# Fitting an antibody Fv to a polar patch on duck cystatin B

This site posed an awkward chemical problem: a helix of polar and charged side chains beside a loop mixing acidic and greasy ones. A binder had to cover both while replacing the hydrogen bonds they would otherwise make with water.

The target was cystatin B from Anas: MLCGGASATKPATSETQKIADEVKPQLEEKEGKTFDVFTAVEYKTQVVAGTNYFIKVHVGNDEFVHLRVFKSLPHENKPLSLHGYQSSKLKHDELTYF

The starting Fv was: VH: DVQLQESGPSLVKPSQTLSLTCSVTGDSVKRRSWSWIRKFPGNRLEYMGFVDSKGKTYYNPSLKSRISITRDTSKNQYYLDLNSVTTEDTATYYCANRNLYYWGQGTLVTVSA VL: DIVLTQSPATLSVTPGNSVSLSCRASQSIEFVLHWYQQKSHESPRLLIKYADIRESGIPSRFSGSGSGTDFTLSINSVETEDFGMYFCQQGLGDPYTFGGGTKLEIK

A model of the two together, with the target as the first chain:
Amino acid sequence: MLCGGASATKPATSETQKIADEVKPQLEEKEGKTFDVFTAVEYKTQVVAGTNYFIKVHVGNDEFVHLRVFKSLPHENKPLSLHGYQSSKLKHDELTYF
Amino acid sequence: DVQLQESGPSLVKPSQTLSLTCSVTGDSVKRRSWSWIRKFPGNRLEYMGFVDSKGKTYYNPSLKSRISITRDTSKNQYYLDLNSVTTEDTATYYCANRNLYYWGQGTLVTVSA
Amino acid sequence: DIVLTQSPATLSVTPGNSVSLSCRASQSIEFVLHWYQQKSHESPRLLIKYADIRESGIPSRFSGSGSGTDFTLSINSVETEDFGMYFCQQGLGDPYTFGGGTKLEIK
Repeated sequence: MLCGGASATKPATSETQKIADEVKPQLEEKEGKTFDVFTAVEYKTQVVAGTNYFIKVHVGNDEFVHLRVFKSLPHENKPLSLHGYQSSKLKHDELTYF
Repeated sequence: DVQLQESGPSLVKPSQTLSLTCSVTGDSVKRRSWSWIRKFPGNRLEYMGFVDSKGKTYYNPSLKSRISITRDTSKNQYYLDLNSVTTEDTATYYCANRNLYYWGQGTLVTVSA
Repeated sequence: DIVLTQSPATLSVTPGNSVSLSCRASQSIEFVLHWYQQKSHESPRLLIKYADIRESGIPSRFSGSGSGTDFTLSINSVETEDFGMYFCQQGLGDPYTFGGGTKLEIK
């Protein structure tokens, strides 16, 4: 249940990591580099016609990226899609809806 | 597909420098972080350190100033130098990427007079 | 350093039976625990990443569970090719550290 129009930020789990790993190749293509450290830290969600996941990912050396990953409705059976991201984030930068 | 292969001497004398090469195929050394791991007799594994895609290094404090990891992006290789070895440095040495998904075959290095 | 303690040190099992291997961390490593298999004269092979995500190509009889400090690798219906060493590795703190291993051997 949303309070004040915002979703709560939750600690990442292995399921969050699965989502991050599925879109990792898409991010690597867009960034033109590989991430050998890619550990989900926290996330929140937004219900749309499907679900947006906003995931903070640790990429090593105290650097973070924020991902927006779209998961379509179950009956559509589409792969997860990286719809946006923010690079060069810091540990305490809050996840936003972007 | 990424492949790693270690090369170097199998025997090194105490007080010398142990030098190993990792040859990488299927990816560019410049694009990833690459590491060295060793396995002692008795099955203890130790993460030795890595060099990242910007050429910056991290070394396990247990090895401190004895270790150097470098790379040559034109040859697509990276290297381990371990100074002032003793018989306690006898181990199988592996190259791998930083998060240990890809491993080389390993090479046994014996430190003996 | 984060210390990983694996138990038992040796596990003898008849093929077809199921086993569980334990890895305990000296402090919370959240879910960032990986499992490797190493057979004689081979390099380590990643089996399970992030506590419970099976690596591609790994048989479904392997599964992982746990979080925080206590982790388990389960092998249902052990096959003869499964005998060898098993290591856990934490990827949360630097340096990465490994457990002392569990030897899985035929009974």

Nothing was measured in a lab; every structure and outcome was a computer prediction. H: and L: mark the binder's heavy and light chains, numbered sequentially, and unprefixed residues belong to the target.

Initially, the light chain covered the helix around Ser14, Gln17 and Lys18, while the heavy chain met loop residues Thr34, Asp36, Val37 and Asn61. Each mutant was built from the current lead and compared with it.

## 1. H:Ser33→Ala and L:Tyr50→Trp

This pair was predicted to benefit binding, and it became the lead. In CDR-H1, H:Ala33 kept serine's contact and backbone hydrogen bond with Asp36. In CDR-L2, L:Trp50 lay against Gln17 as tyrosine had, and added a hydrogen bond to Asp21, presumably through its indole NH. Meanwhile, H:Arg32 lost its salt bridge to Asp36. The new bond may have helped, but neither replacement was tested alone.

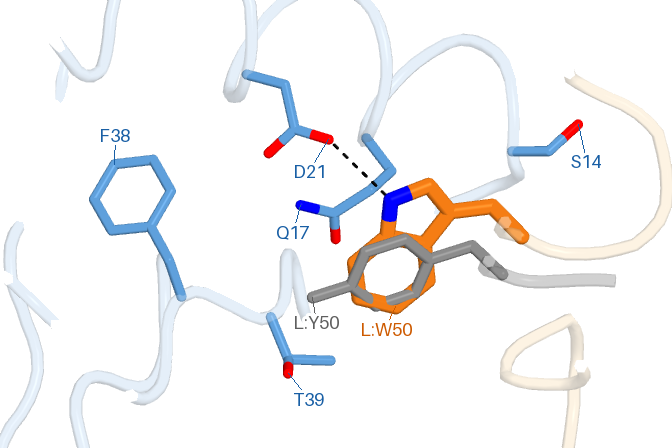
L:Tyr50→Trp near Gln17 and Asp21, with the old side chain gray, the new one orange and target residues blue. Throughout, dashed lines are the polar contacts of just the one model drawn; only those that persist from model to model count as bonds in the text.

## 2. H:Arg98→Glu and L:Phe31→Asp

Against the current lead, this mutant was predicted to bind far more weakly, with no reliable placement on the target. H:Arg98 in CDR-H3 had rested against Asp36 and Val37, and L:Phe31 in CDR-L1 had covered Ala12, Thr13, Ser14 and Gln17. Charge repulsion from Asp36, loss of the aromatic ring, or both could have been responsible.

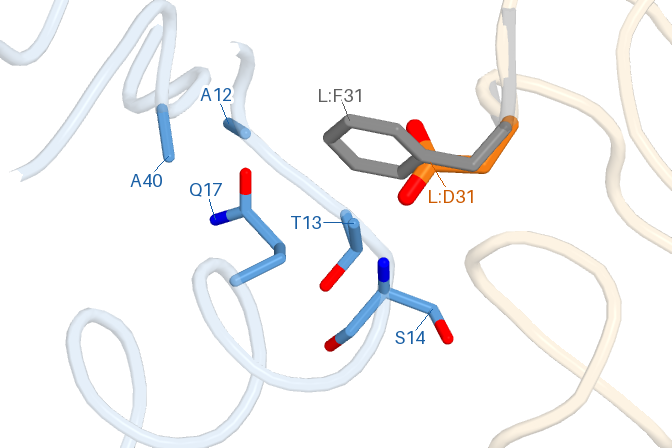
L:Phe31→Asp laid onto the earlier pose, near Ala12, Thr13, Ser14 and Gln17.

## 3. H:Arg98→Lys and L:Phe31→Leu

The binder bearing these replacements was expected to engage the target much less tightly. No dependable pose emerged, although lysine preserved the positive charge beside Asp36 and leucine remained hydrophobic. Shape seemed to matter at one or both positions.

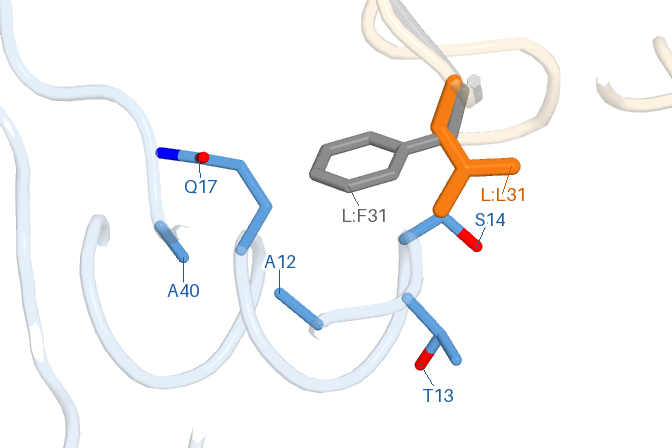
L:Phe31→Leu laid onto the earlier pose, near Ala12, Thr13, Ser14 and Gln17.

## 4. H:Asn99→Thr

This replacement raised predicted affinity and was carried forward. The CDR-H3 asparagine had hydrogen-bonded to the Asp36 backbone, whereas threonine only grazed Asp36 and Val37. Its methyl group might have suited the valine, but the contacts did not really explain the gain.

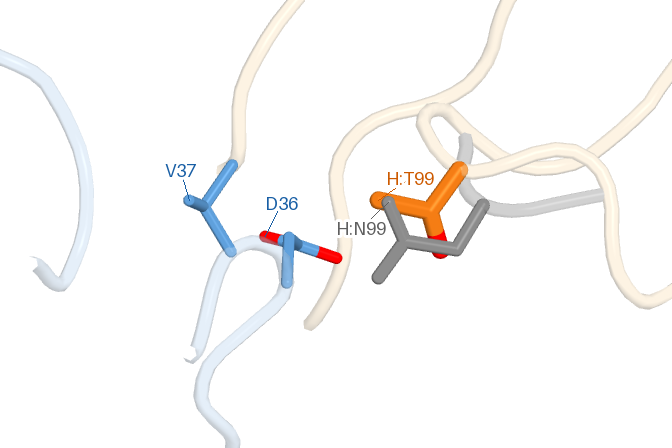
H:Asn99→Thr beside Asp36 and Val37.

## 5. L:Gly93→Thr

This mutant's computed affinity was higher, making it the new lead. Neither residue at this CDR-L3 position touched the target consistently, though H:Arg98 regained a contact with Asp36 that had lapsed. Threonine is less flexible than glycine, so it may have helped indirectly by steadying the loops.

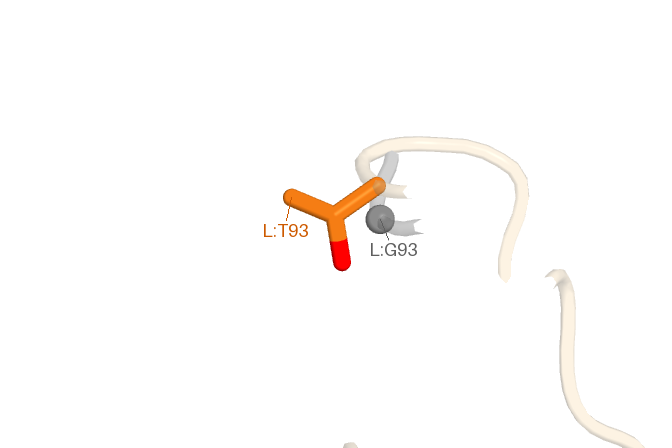
L:Gly93→Thr, with no target residue close enough to draw.

## 6. L:Phe31→Trp

The prediction here was a steep decline from the current lead. Phenylalanine had fitted across the start of the helix, from Ala12 to Gln17, but the tryptophan mutant could not be placed with confidence. Aromaticity was apparently not enough, perhaps because the larger ring did not fit.

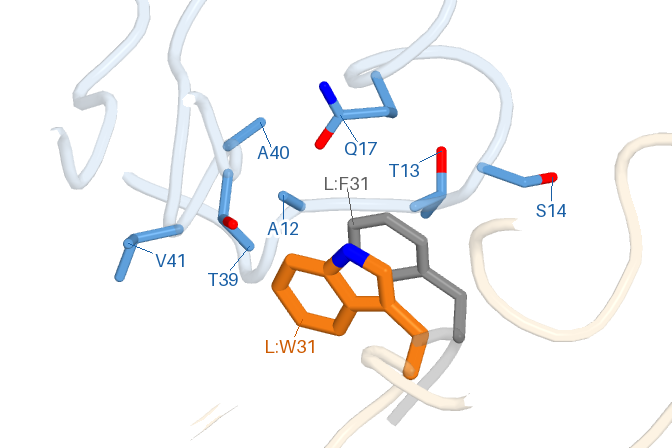
L:Phe31→Trp near Ala12, Thr13, Ser14, Gln17 and Ala40.

## 7. L:Trp50→Gln

Glutamine here was predicted to be highly detrimental to binding, and it left the pose uncertain. In the current lead, tryptophan lay against both Gln17 and Thr39 while hydrogen-bonding to Asp21. Glutamine can also donate a hydrogen bond, but probably could not replace that broad, rigid surface.

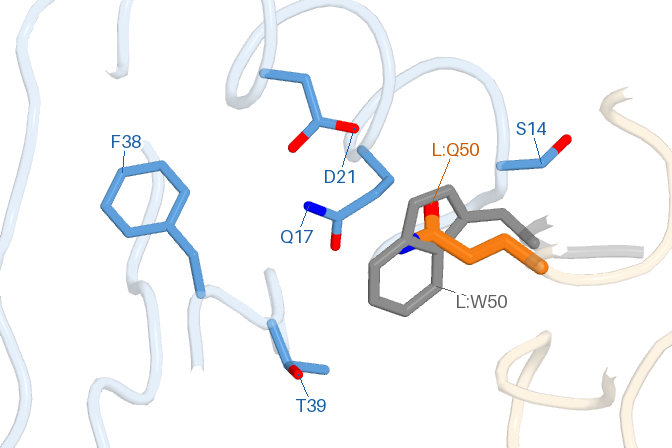
L:Trp50→Gln near Gln17, Asp21 and Thr39.

## 8. H:Arg31→Tyr and L:Ala51→Leu

This mutant and the current lead were predicted to bind about equally, so the lead stayed. H:Tyr31 in CDR-H1 kept arginine's hydrogen bond to Thr34, which used the backbone and so needed no particular side chain. In CDR-L2, neither L:Ala51 nor L:Leu51 made lasting contact with the target.

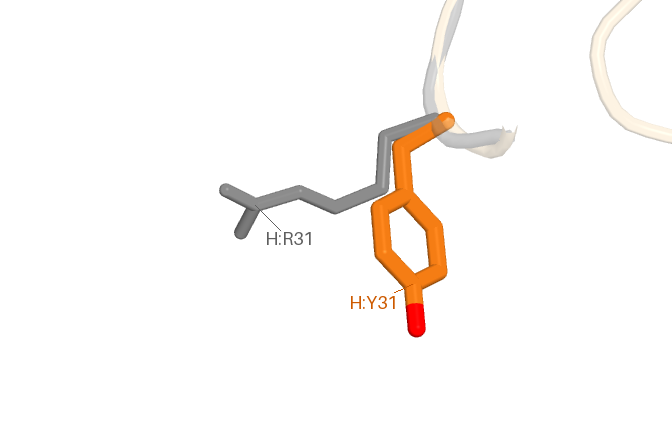
H:Arg31→Tyr, with no target residue close enough to draw.

## 9. L:Phe31→Ile

The isoleucine mutant was expected to hold the target far less tightly. It touched only Thr13, giving up phenylalanine's contacts with Ala12, Ser14 and Gln17, and L:Trp50 lost its hydrogen bond to Asp21. A branched side chain seemed a poor substitute for the flat ring, which may also have helped align the rest of the light chain.

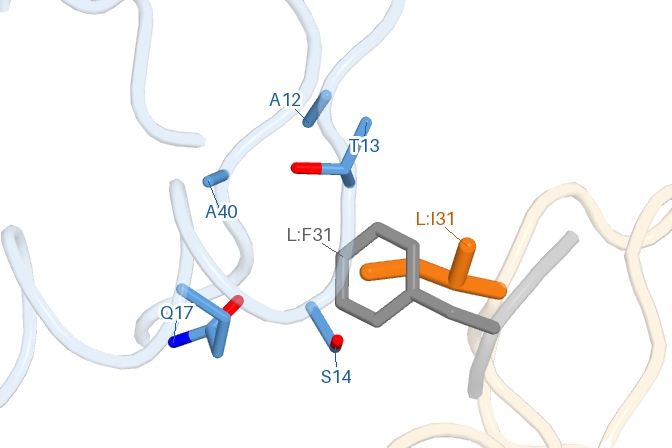
L:Phe31→Ile near Ala12, Thr13, Ser14 and Gln17.

## 10. H:Asp52→Gly and H:Thr99→Asp

Together these sharply lowered predicted affinity, and no trustworthy pose was found. H:Asp52 in CDR-H2 had only brushed Asn61 in the current lead, while H:Thr99 had settled against Val37. A carboxylate beside that valine and near Asp36 was a plausible liability, although the glycine could have contributed too.

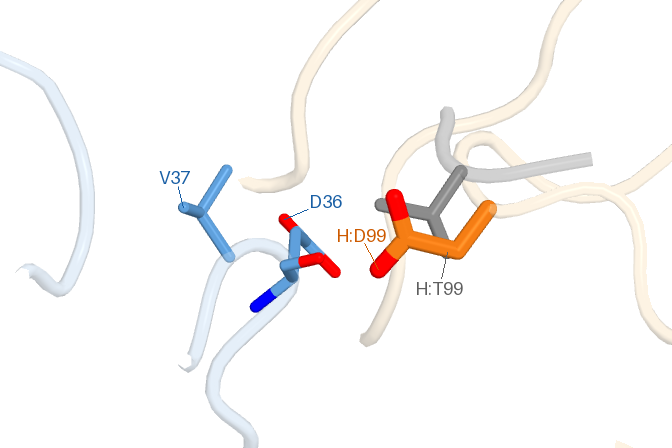
H:Thr99→Asp beside Asp36 and Val37.

## 11. H:Asp52→Asn

Computed affinity was about the same, and the replacement was not kept. Asparagine made the same glancing contact with Asn61 as aspartate, suggesting that the negative charge mattered little here.

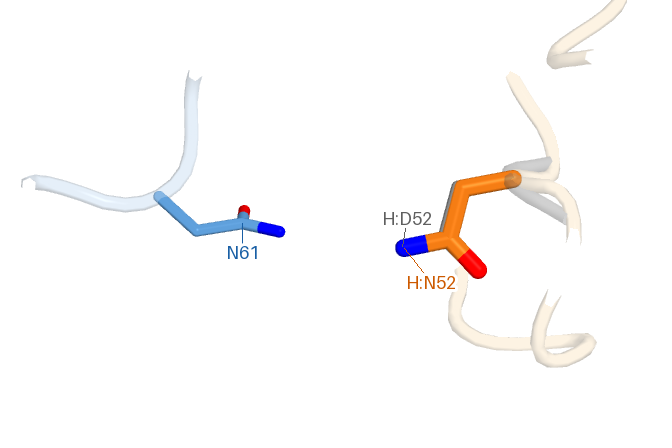
H:Asp52→Asn beside Asn61.

## 12. H:Asp52→Tyr and L:Phe31→Thr

This pair marked a large predicted decline, without a credible pose. Tyrosine added bulk where aspartate had just reached Asn61, and threonine removed the ring covering the start of the helix. The latter fitted the earlier losses at L:Phe31, but the two effects could not be separated.

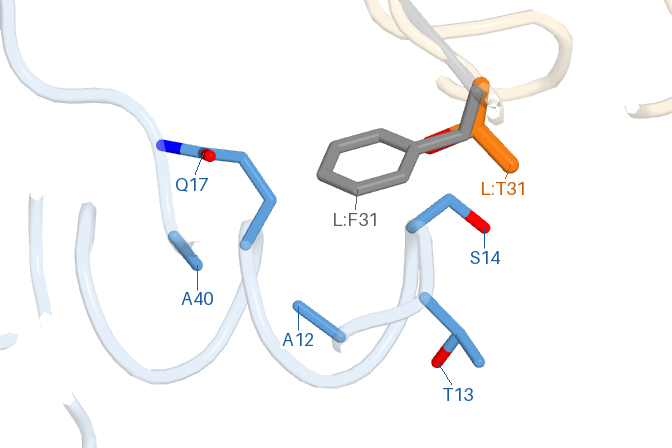
L:Phe31→Thr laid onto the earlier pose, near Ala12, Thr13, Ser14 and Gln17.

## 13. L:Trp50→His

Histidine was predicted to be very damaging to binding. It retained the Gln17 contact but lost both Thr39 and the hydrogen bond to Asp21. Despite offering a ring NH, it was probably too small to span all three.

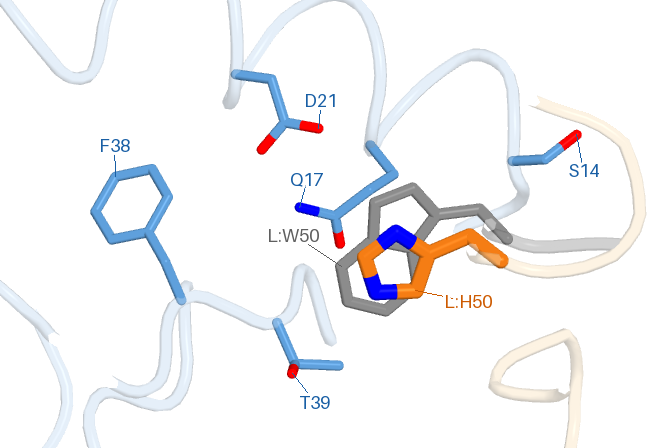
L:Trp50→His near Gln17, Asp21 and Thr39.

## 14. H:Arg98→Lys

Lysine alone was predicted to bind more weakly than the current lead. It still touched Val37 but no longer Asp36, suggesting that arginine's longer reach and flat guanidinium group mattered beyond charge. The drop was smaller than in mutant 3, hinting that L:Leu31 had added to that loss, though the lead had since changed.

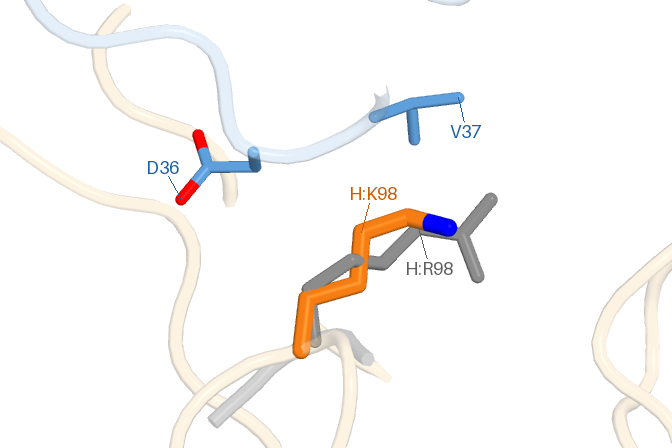
H:Arg98→Lys beside Asp36 and Val37.

## 15. H:Ala33→Ile

This mutant was expected to engage the target much less tightly. Yet isoleucine kept alanine's contact and backbone hydrogen bond with Asp36, and H:Arg32 even recovered its salt bridge to that residue. The contacts did not account for the loss; crowding by the branched side chain was one possibility.

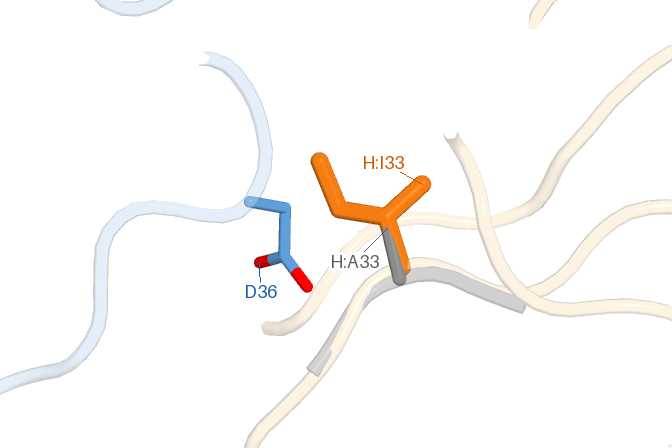
H:Ala33→Ile beside Asp36.

## 16. H:Arg32→Glu

Reversing this CDR-H1 charge greatly lowered predicted affinity and left the binding mode unresolved. Arginine had only skimmed Thr34 and Asp36, but charges act at a distance, so glutamate could have repelled Asp36 without touching it.

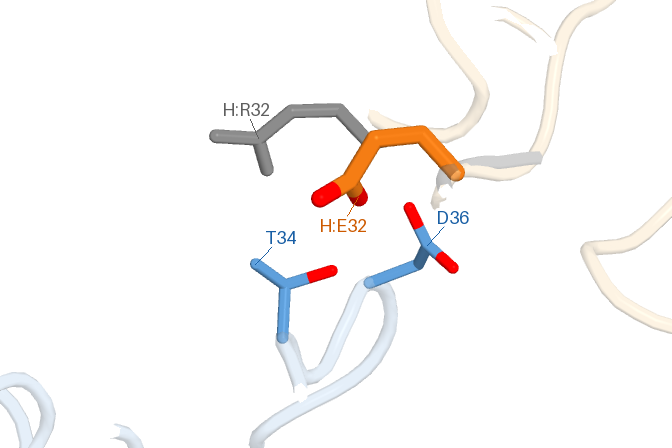
H:Arg32→Glu laid onto the earlier pose, near Thr34 and Asp36.

## The resulting design

The best design was mutant 5, carrying H:Ser33→Ala, H:Asn99→Thr, L:Tyr50→Trp and L:Gly93→Thr. It was predicted to bind far better than the starting Fv, although its modelled interface was only moderately certain.

Its sequence was: VH: DVQLQESGPSLVKPSQTLSLTCSVTGDSVKRRAWSWIRKFPGNRLEYMGFVDSKGKTYYNPSLKSRISITRDTSKNQYYLDLNSVTTEDTATYYCANRTLYYWGQGTLVTVSA VL: DIVLTQSPATLSVTPGNSVSLSCRASQSIEFVLHWYQQKSHESPRLLIKWADIRESGIPSRFSGSGSGTDFTLSINSVETEDFGMYFCQQGLTDPYTFGGGTKLEIK

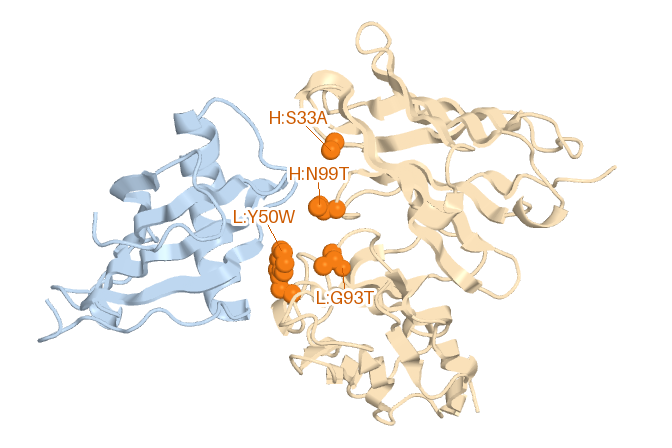
The final complex, with the target pale blue, the binder pale orange and side chains differing from the start as orange spheres.

## What this target wants from a binder

On the helix, the predictions favored two specific aromatics: L:Phe31 across Ala12, Thr13, Ser14 and Gln17, and L:Trp50 against Gln17 and Thr39 with a hydrogen bond to Asp21. L:Asp52 bonded to Ser14 and L:Ile53 touched Lys18, but neither was varied.

On the loop, they favored H:Arg98 across Asp36 and Val37, H:Thr99 against Val37, and a small residue such as H:Ala33 beside Asp36. Backbone hydrogen bonds from H:Arg31 and H:Ala33 held Thr34 and Asp36. Away from the contact surface, L:Thr93 was preferred to glycine.

The predictions argued against replacing either aromatic, even with a different ring, and against isoleucine at H:33 or lysine at H:98. They also disfavored new acidic side chains near Asp36, most clearly at H:32, the only such replacement tested alone.